# Editing a nanobody against NADH-quinone oxidoreductase subunit C

The starting design was a 122-residue nanobody set against a helix and a neighboring strand of bacterial NADH-quinone oxidoreductase subunit C. All structures and binding effects here came from computational prediction, not experiment.

Target: MDLDSIVNRVKGSFPGSLLQASVSRGEIMLHLRSEDILPVCRFLHNDSQLAFDYLVDLFGVDFHPRDPRFQVVYHLRSLKTKERLWLKVSLPAQAPRVASLTPVWKAADWLEREAFDMFGITFEGHPDLRRILLPPDWQGYPLRKDYPLRG

Starting nanobody: QVQLQESGGGSVQAGGSLKLSCAASGRTSSINTMGWFRQAPGQDREFVATIGRDGFTIYADSVKGRFTISRDNAKNTGYLQMNSLKPEDTAVYYCAASTRKLVIREGNFDYWGQGTQVTVSS

Predicted starting complex, target first:
């Protein structure tokens, strides 16, 4: 399966979910509707020709003061095809939330906890969404651009 | 069975704009994807942008926000509007077309134009 086919299969299987795509240094970034991230990821994982079985990374981004303010970025790899794929979703400033990918990749567990801990993005359906780097009673989200640094 | 002819190339100062056109003739009803590639001296041919029959576009990150690909299906013509041009955009620009949906990779394009020179001086 080549990179051209990935875009076409996502567009065909999930009409309206793919908002934009771009290419950088031979790698494809897909900007998806946040509501569709779980079913698209399940498709990317389970399709025998795509077989994106490896979640390399998952992280938040804060574009304050832009709207939509937050993104979650996903870096996928297929061990079978050797292809790499980037996904992103945009989330609003108020109550940023997106479906957990723990049903698809076990690696999502700790990566989603990290994004929650640092940005306050909630991952719906995560089995144990709690702080992983900061104490449980910590106030605020330190990688947000408007987080105060003063004591 | 499909012939592609680029036009609109030329010389421009940095910060300027150019609009390239690609007229398709022959069995044009078979065309699904139109695209643009460029090749600077001594470099490999580089993807610039592609557009499907439904209007969905994909851009190289290096041109996103500055270049706009479009097409007029009734006229069988593709366009590349290039704004905020930089000296590194200097290249021969090639129009390409494919019978396949939304193609990105150079080897998956079936038809190619002869190219048009774009030169951006500092």
């Amino acid at each position: 399966m080549d990179l051209d086919s990935i875009v076409n299969r996502v567009k065909g299987s999930f009409p309206g979910s793919l908002l934009q795509a771009s290419v950088s240094r031979g790698e494809i970034m897909l900007h998806l509707r946040s509501e569709d991230i779980l079913p698209v990821c399940r498709f990317l994982h389970n399709d025998s020709q795509l077989a994106f079985d490896y979640l390399v990374d998952l992280f938040g981004v804060d574009f304050h003061p832009r709207d939509p303010r937050f993104q979650v970025v996903y870096h996928l790899r297929s061990l079978k095809t050797k292809e790499r794929l980037w996904l992103k979703v945009s989330l609003p400033a108020q109550a940023p939330r997106v479906a957990s990918l723990t049903p698809v990749w076990k690696a999502a567990d700790w990566l989603e906890r990290e994004a929650f801990d640092m940005f306050g993005i909630t991952f719906e359906g995560h089995p144990d969404l709690r702080r992983i780097l900061l104490p449980p009673d910590w106030q605020g989200y330190p990688l947000r651009k408007d987080y105060p640094l003063r004591g | 069975q499909v012939q592609l002819q680029e036009s609109g190339g030329g010389s421009v100062q940095a910060g300027g704009s150019l609009k390239l056109s690609c007229a398709a003739s022959g069995r044009t009803s078979s065309i699904n994807t139109m695209g643009w590639f460029r090749q600077a001296p001594g470099q490999d041919r580089e993807f610039v942008a592609t557009i499907g029959r439904d209007g969905f576009t994909i851009y190289a990150d290096s041109v996103k926000g500055r270049f706009t690909i479009s097409r007029d299906n009734a006229k069988n013509t593709g366009y590349l509007q290039m704004n905020s041009l930089k000296p590194e955009d200097t290249a021969v620009y090639y129009c390409a077309a494919s019978t396949r949906k939304l193609v990105i990779r150079e080897g998956n394009f079936d038809y190619w134009g002869q190219g048009t020179q774009v030169t951006v001086s500092s």

Numbering is sequential along each chain, not an antibody scheme. The nanobody's CDR3 lay along the target helix bearing Asp4, Asn8 and Lys11. Its CDR2 and adjacent framework met the target strand from Gln20 to Ser24, with binder Tyr59 and Asp61 forming backbone hydrogen bonds to target Val23. Each design below was built from, and compared with, the best so far: the incumbent.

## F56N and L102P

Binder Phe56 in CDR2 rested against target Lys11, Leu18, Gln20 and Ala21, while Leu102 in CDR3 also touched Lys11. The predicted effect of F56N with L102P was strongly unfavorable, and no reliable pose emerged. Asparagine gives up a broad nonpolar face and proline constrains the backbone, so either could have been responsible.

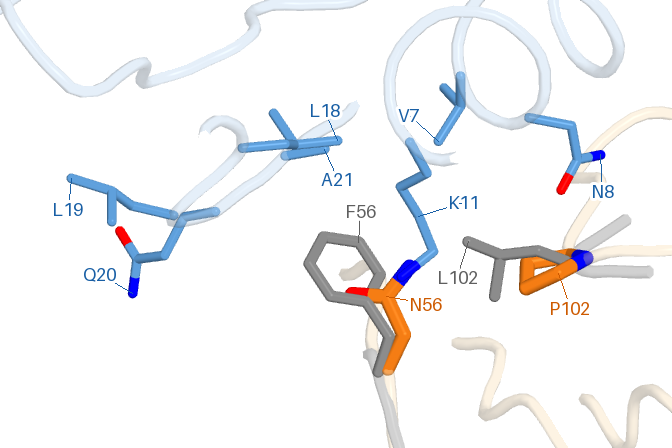
F56N and L102P overlaid on the earlier pose near target Lys11 and Leu18, with old side chains gray, new ones orange and target residues blue. In every panel, a dashed line is a polar contact in that particular model; the text goes by what most predictions agree on, which may be fewer bonds.

## I104Y

Binder Ile104 in CDR3 contacted target Asp4, Val23 and Ile28, and its backbone hydrogen-bonded to Asp4. In the I104Y design, the modelled interaction was strengthened, making it the incumbent. Tyrosine kept those partners, while binder Phe56 reached target Val7, Val103 touched Asp4, and Arg105 formed a salt bridge with Asp4. The larger ring probably filled the space between helix and strand better, settling its neighbors.

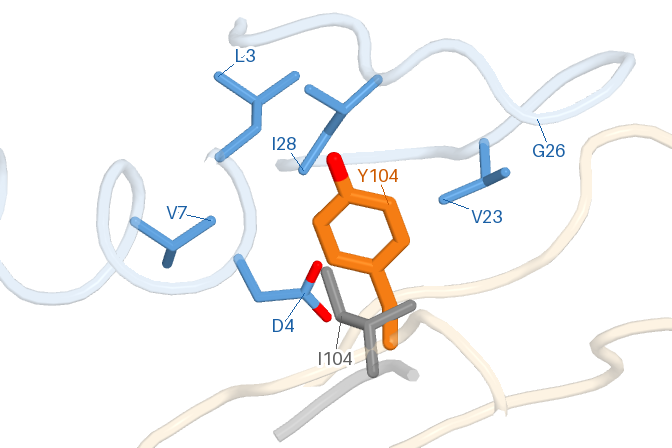
I104Y beside target Asp4, Val23 and Ile28.

## I58G and R100F

Binder Ile58 lay against target Ala21 and Ser22, and Arg100 formed a salt bridge with target Asp2. Together, I58G and R100F were expected to weaken the complex severely. The design could not be placed with confidence. It removed both nonpolar bulk and a charge pair, and their shares of the damage could not be separated.

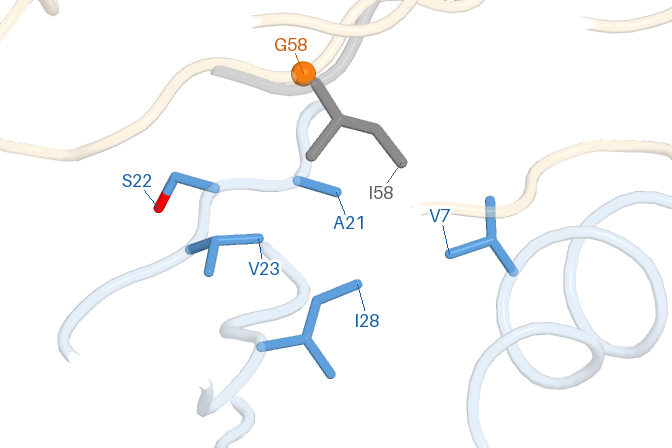
I58G overlaid on the earlier pose near target Ala21 and Ser22.

## Y104D

Binder Tyr104 sat against target Asp4, Val23 and Ile28. For Y104D, predicted binding was much weaker than the incumbent's, with no dependable pose. A short, negative side chain was probably a poor match for two hydrophobic residues and another carboxylate.

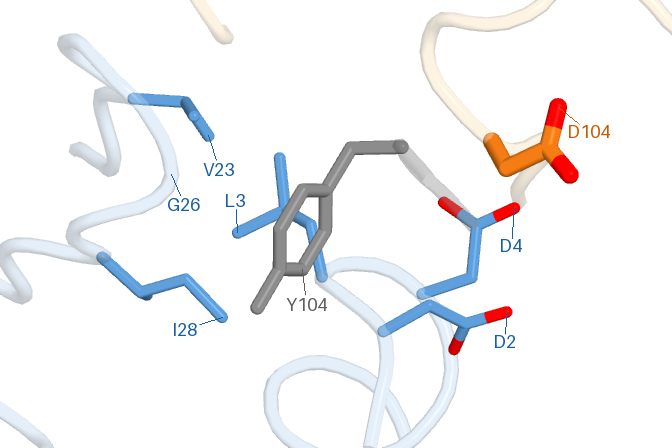
Y104D with target Asp4, Val23 and Ile28.

## Y104M

This edit exchanged the same ring, which spanned target Asp4, Val23 and Ile28, for a flexible chain. The computed effect of Y104M on binding was unfavorable. Methionine kept Asp4 and Ile28 and reached Leu3, but lost Val23. Binder Phe56 also lost target Val7 and Ala21, and Leu102 lost Lys11. Hydrophobicity alone seemed insufficient without the ring's shape.

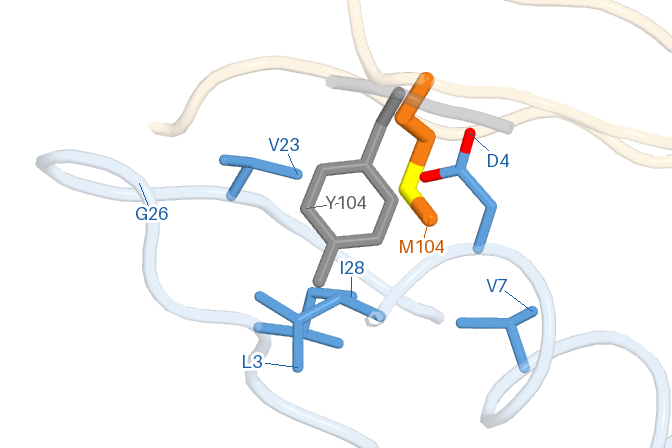
Y104M among target Leu3, Asp4, Val23 and Ile28.

## T57S and R105Y

Binder Thr57 only grazed target Ala21. Arg105 touched target Leu3 and Asp4, made a backbone hydrogen bond to Asp4, and formed salt bridges with Asp4 and Glu83. With T57S and R105Y, the predicted interaction was greatly weakened. Ser57 remained marginal, but Tyr105 kept only Leu3. Binder Tyr104 gained target Leu3 while Phe56 lost Val7. Losing position 105's hold on Asp4 was the likelier cause, though neither edit was tested alone.

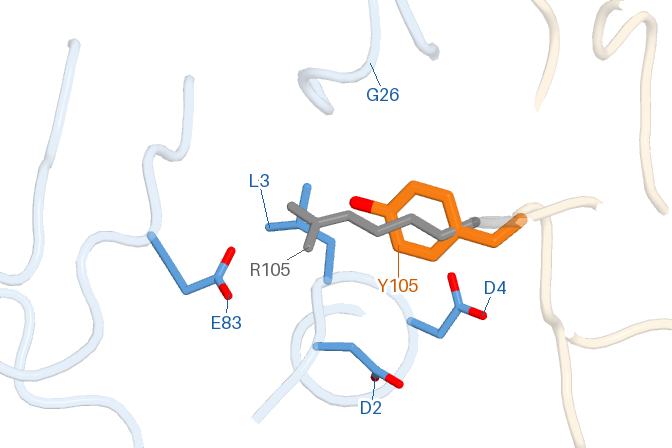
R105Y near target Leu3, Asp4 and Glu83.

## I58V

Binder Ile58, which covered target Ala21 and Ser22, was shortened by one carbon. I58V was expected to weaken the complex. Valine retained both partners, and binder Tyr104 picked up target Leu3, but Phe56 lost Val7 and Leu102 lost Lys11. The extra carbon may have helped seat the binder against the helix.

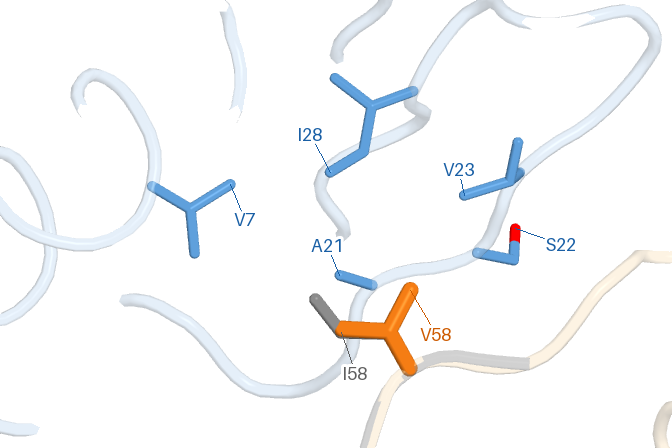
I58V beside target Ala21 and Ser22.

## F56E and R105N

In the incumbent, binder Phe56 contacted target Val7, Lys11, Leu18, Gln20 and Ala21, while Arg105 engaged Leu3, Asp4 and Glu83. For F56E with R105N, expected binding fell far below the incumbent's, and no trustworthy pose was found. Placing a carboxylate on a largely nonpolar patch was plausibly costly despite nearby Lys11, but the edit at 105 may also have contributed.

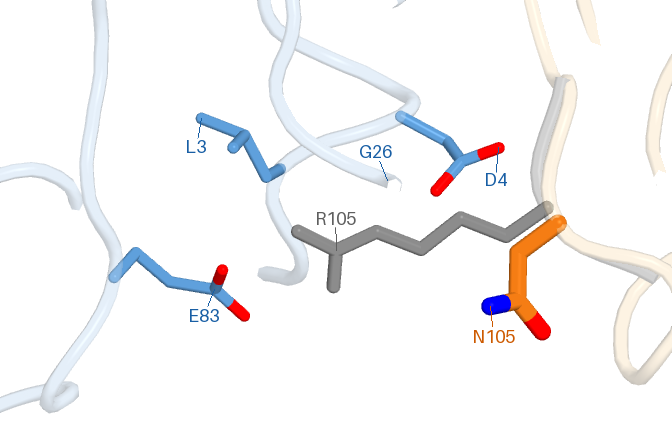
R105N overlaid on the earlier pose near target Asp4 and Glu83.

## L102V

Binder Leu102 leaned on target Val7 and Lys11. The predicted effect of L102V was unfavorable. Valine touched Val7 and Asn8 instead. Binder Tyr104 gained target Leu3, but Phe56 lost Val7 and Ala21, and Val103 lost Asp4. Branching close to the backbone may have shifted the loop, with no polar group to compensate.

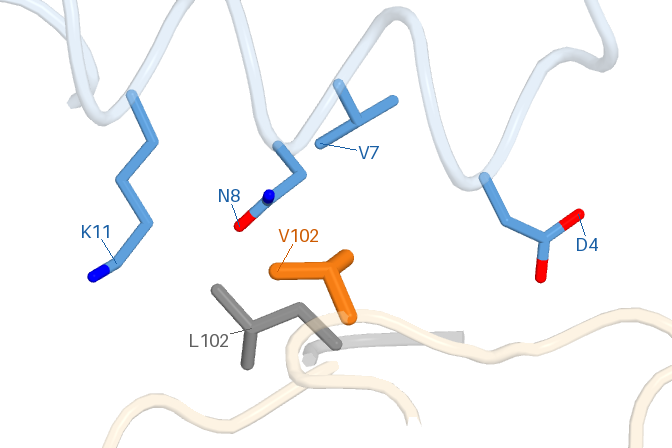
L102V beside target Val7, Asn8 and Lys11.

## Y59F

Binder Tyr59 met target Val23 through a backbone-to-backbone hydrogen bond. In the Y59F design, the modelled interaction was essentially preserved, and the incumbent stayed. The bond survived, as suits a contact that does not use the side-chain hydroxyl.

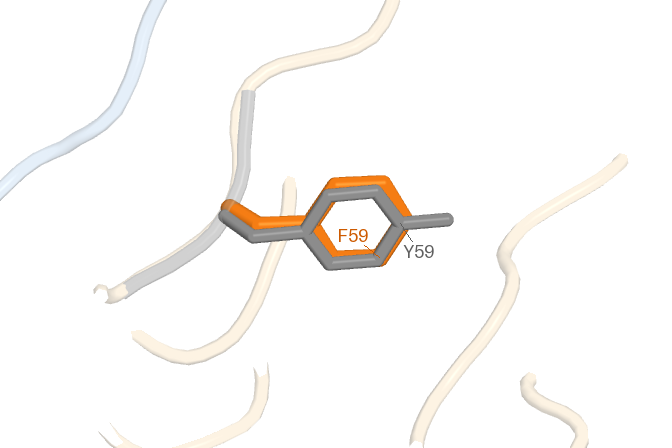
Y59F, with no target residue close enough to be drawn.

## Y104H

Here binder Tyr104, lying on target Asp4, Val23 and Ile28, gave way to a smaller, more polar ring. Y104H was predicted to weaken the complex. Histidine added a hydrogen bond to Asp4, and binder Leu102 gained target Asn8, but the Ile28 contact disappeared. The new bond apparently did not repay the lost hydrophobic coverage.

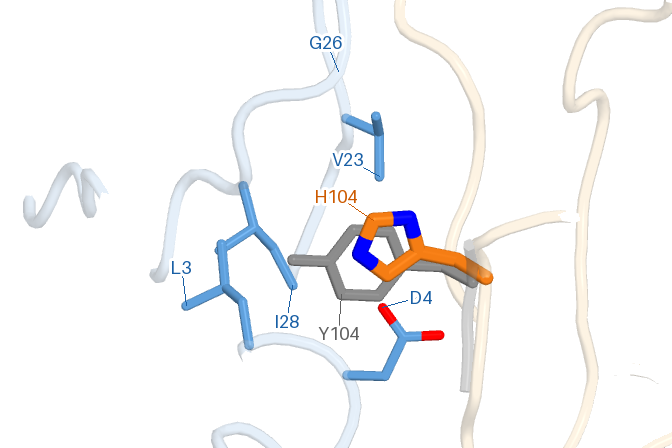
Y104H near target Asp4, Val23 and Ile28.

## L102N and R105T

Binder Leu102 touched target Val7 and Lys11, while Arg105 contacted Leu3 and paired with Asp4 and Glu83. For L102N with R105T, expected binding was stronger than the incumbent's, and both edits were carried forward.

Asn102 kept Val7 and hydrogen-bonded to target Asn8. Thr105 gave up Leu3 and the salt bridges, but kept the backbone bond to Asp4 and added another hydrogen bond to it. Short polar side chains may have suited this helix face, since they have less flexibility to lose on binding. Neither edit could be credited alone.

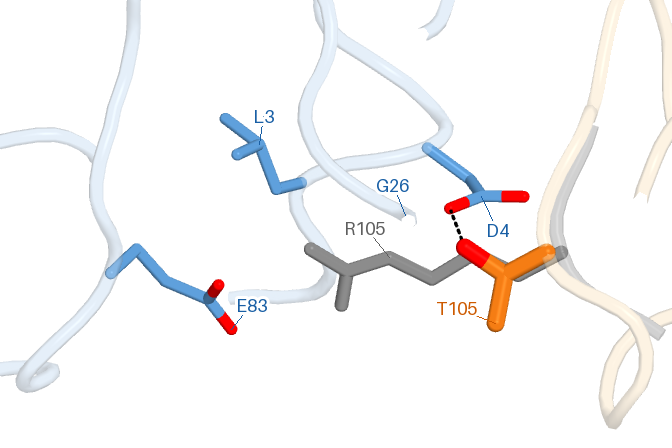
R105T near target Leu3, Asp4 and Glu83.

## K101L

Binder Lys101 lay against target Asn8 and hydrogen-bonded to it through the backbone. The computed effect of K101L was favorable, and this design became the incumbent. Leucine kept both interactions, and binder Phe56 regained contact with target Gln20. Lysine's charge had no salt-bridge partner on the target, so a nonpolar side chain may have packed at lower cost, though the contacts explained little.

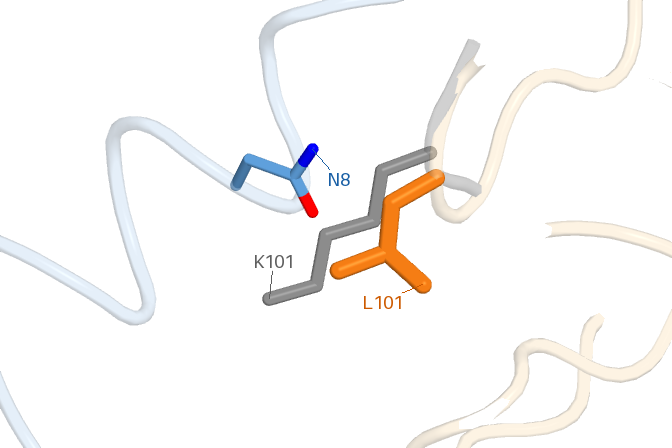
K101L beside target Asn8.

## Y104I

This edit restored the original isoleucine where binder Tyr104 contacted target Asp4, Val23 and Ile28. In the Y104I design, the predicted interaction was sharply weakened. Isoleucine kept the backbone bond, Val23 and Ile28, but no longer packed against Asp4. Binder Phe56 and Asn102 lost target Val7, and Leu101 lost its packing on Asn8. Again, tyrosine seemed to support contacts beyond its own.

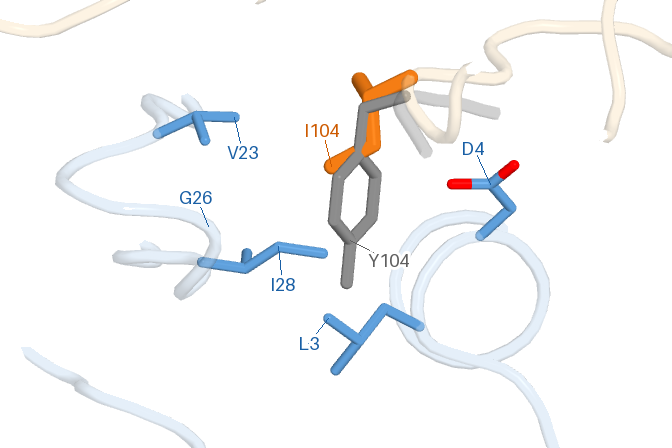
Y104I with target Asp4, Val23 and Ile28.

## T57I

Binder Thr57 just brushed target Ala21. T57I was expected to leave the complex about unchanged, and it was not kept. Isoleucine was equally peripheral, although binder Asn108 gained packing against target Asp4. This side chain probably had too little contact to matter.

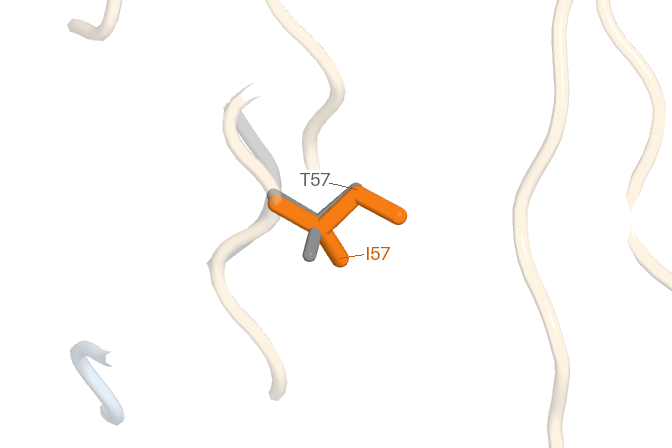
T57I, with no target residue near enough to be drawn.

## L101T and Y104I

Binder Leu101 rested on target Asn8, and Tyr104 on Asp4, Val23 and Ile28. For L101T with Y104I, predicted binding was far weaker than the incumbent's. Thr101 traded packing for an extra hydrogen bond to Asn8, and Ile104 again lost its packing on Asp4. Binder Phe56 lost target Val7, Arg100 its hydrogen bond to Ser5, and Val103 its contact with Asp4. Y104I alone had caused a large drop, so threonine evidently did not rescue it, and its own effect remained unclear.

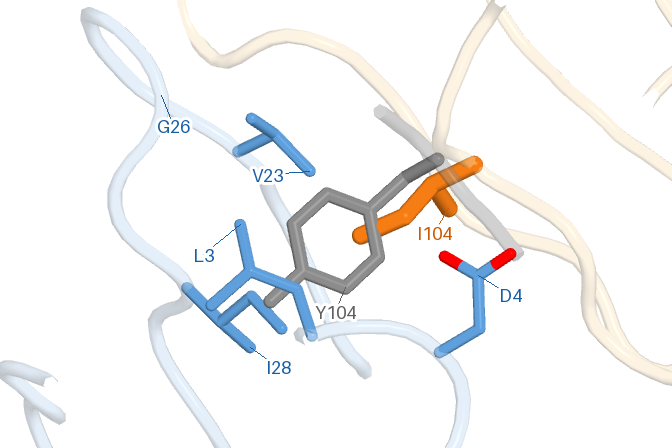
Y104I, from the design with L101T, near target Asp4, Val23 and Ile28.

## The resulting design and the target's preferences

The best design carried K101L, L102N, I104Y and R105T. Its interface was modelled with confidence, and its predicted binding was far better than the starting design's.

Final nanobody: QVQLQESGGGSVQAGGSLKLSCAASGRTSSINTMGWFRQAPGQDREFVATIGRDGFTIYADSVKGRFTISRDNAKNTGYLQMNSLKPEDTAVYYCAASTRLNVYTEGNFDYWGQGTQVTVSS

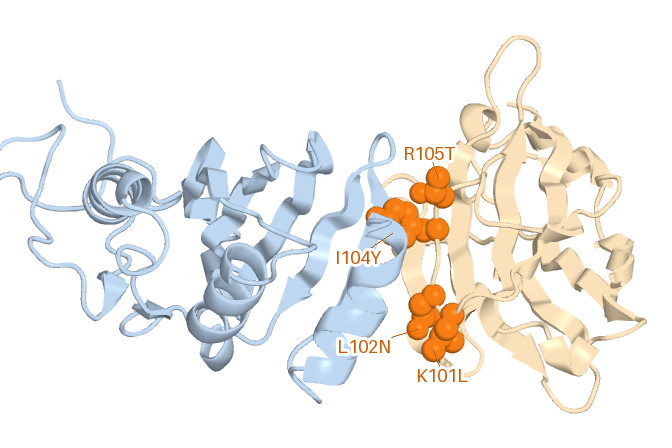
The final complex, with the target pale blue, the binder pale orange and side chains that differ from the start as orange spheres.

The predictions favored tyrosine at binder position 104, spanning target Asp4, Val23 and Ile28, over isoleucine, methionine, histidine or aspartate. Along the helix, they favored leucine over lysine at 101, and the combination of Asn102 and Thr105, which hydrogen-bonded to target Asn8 and Asp4.

Toward the strand, they favored isoleucine over valine at 58 and supported keeping Phe56, although it was only replaced in paired edits. Its contact with target Val7 vanished in several weaker designs. Binder Arg100 and Asp54 supplied salt bridges to target Asp2 and Lys11, and the backbone at 59 and 61 held Val23, but none of these bonds was tested in isolation. T57I and Y59F made little difference.

The predictions argued against shrinking the side chains at 58 and 104, placing negative charge at 104, using valine at 102, and probably giving up the backbone bond from 105 to target Asp4. Added hydrogen bonds accompanied improvement only when the packing between helix and strand stayed largely intact.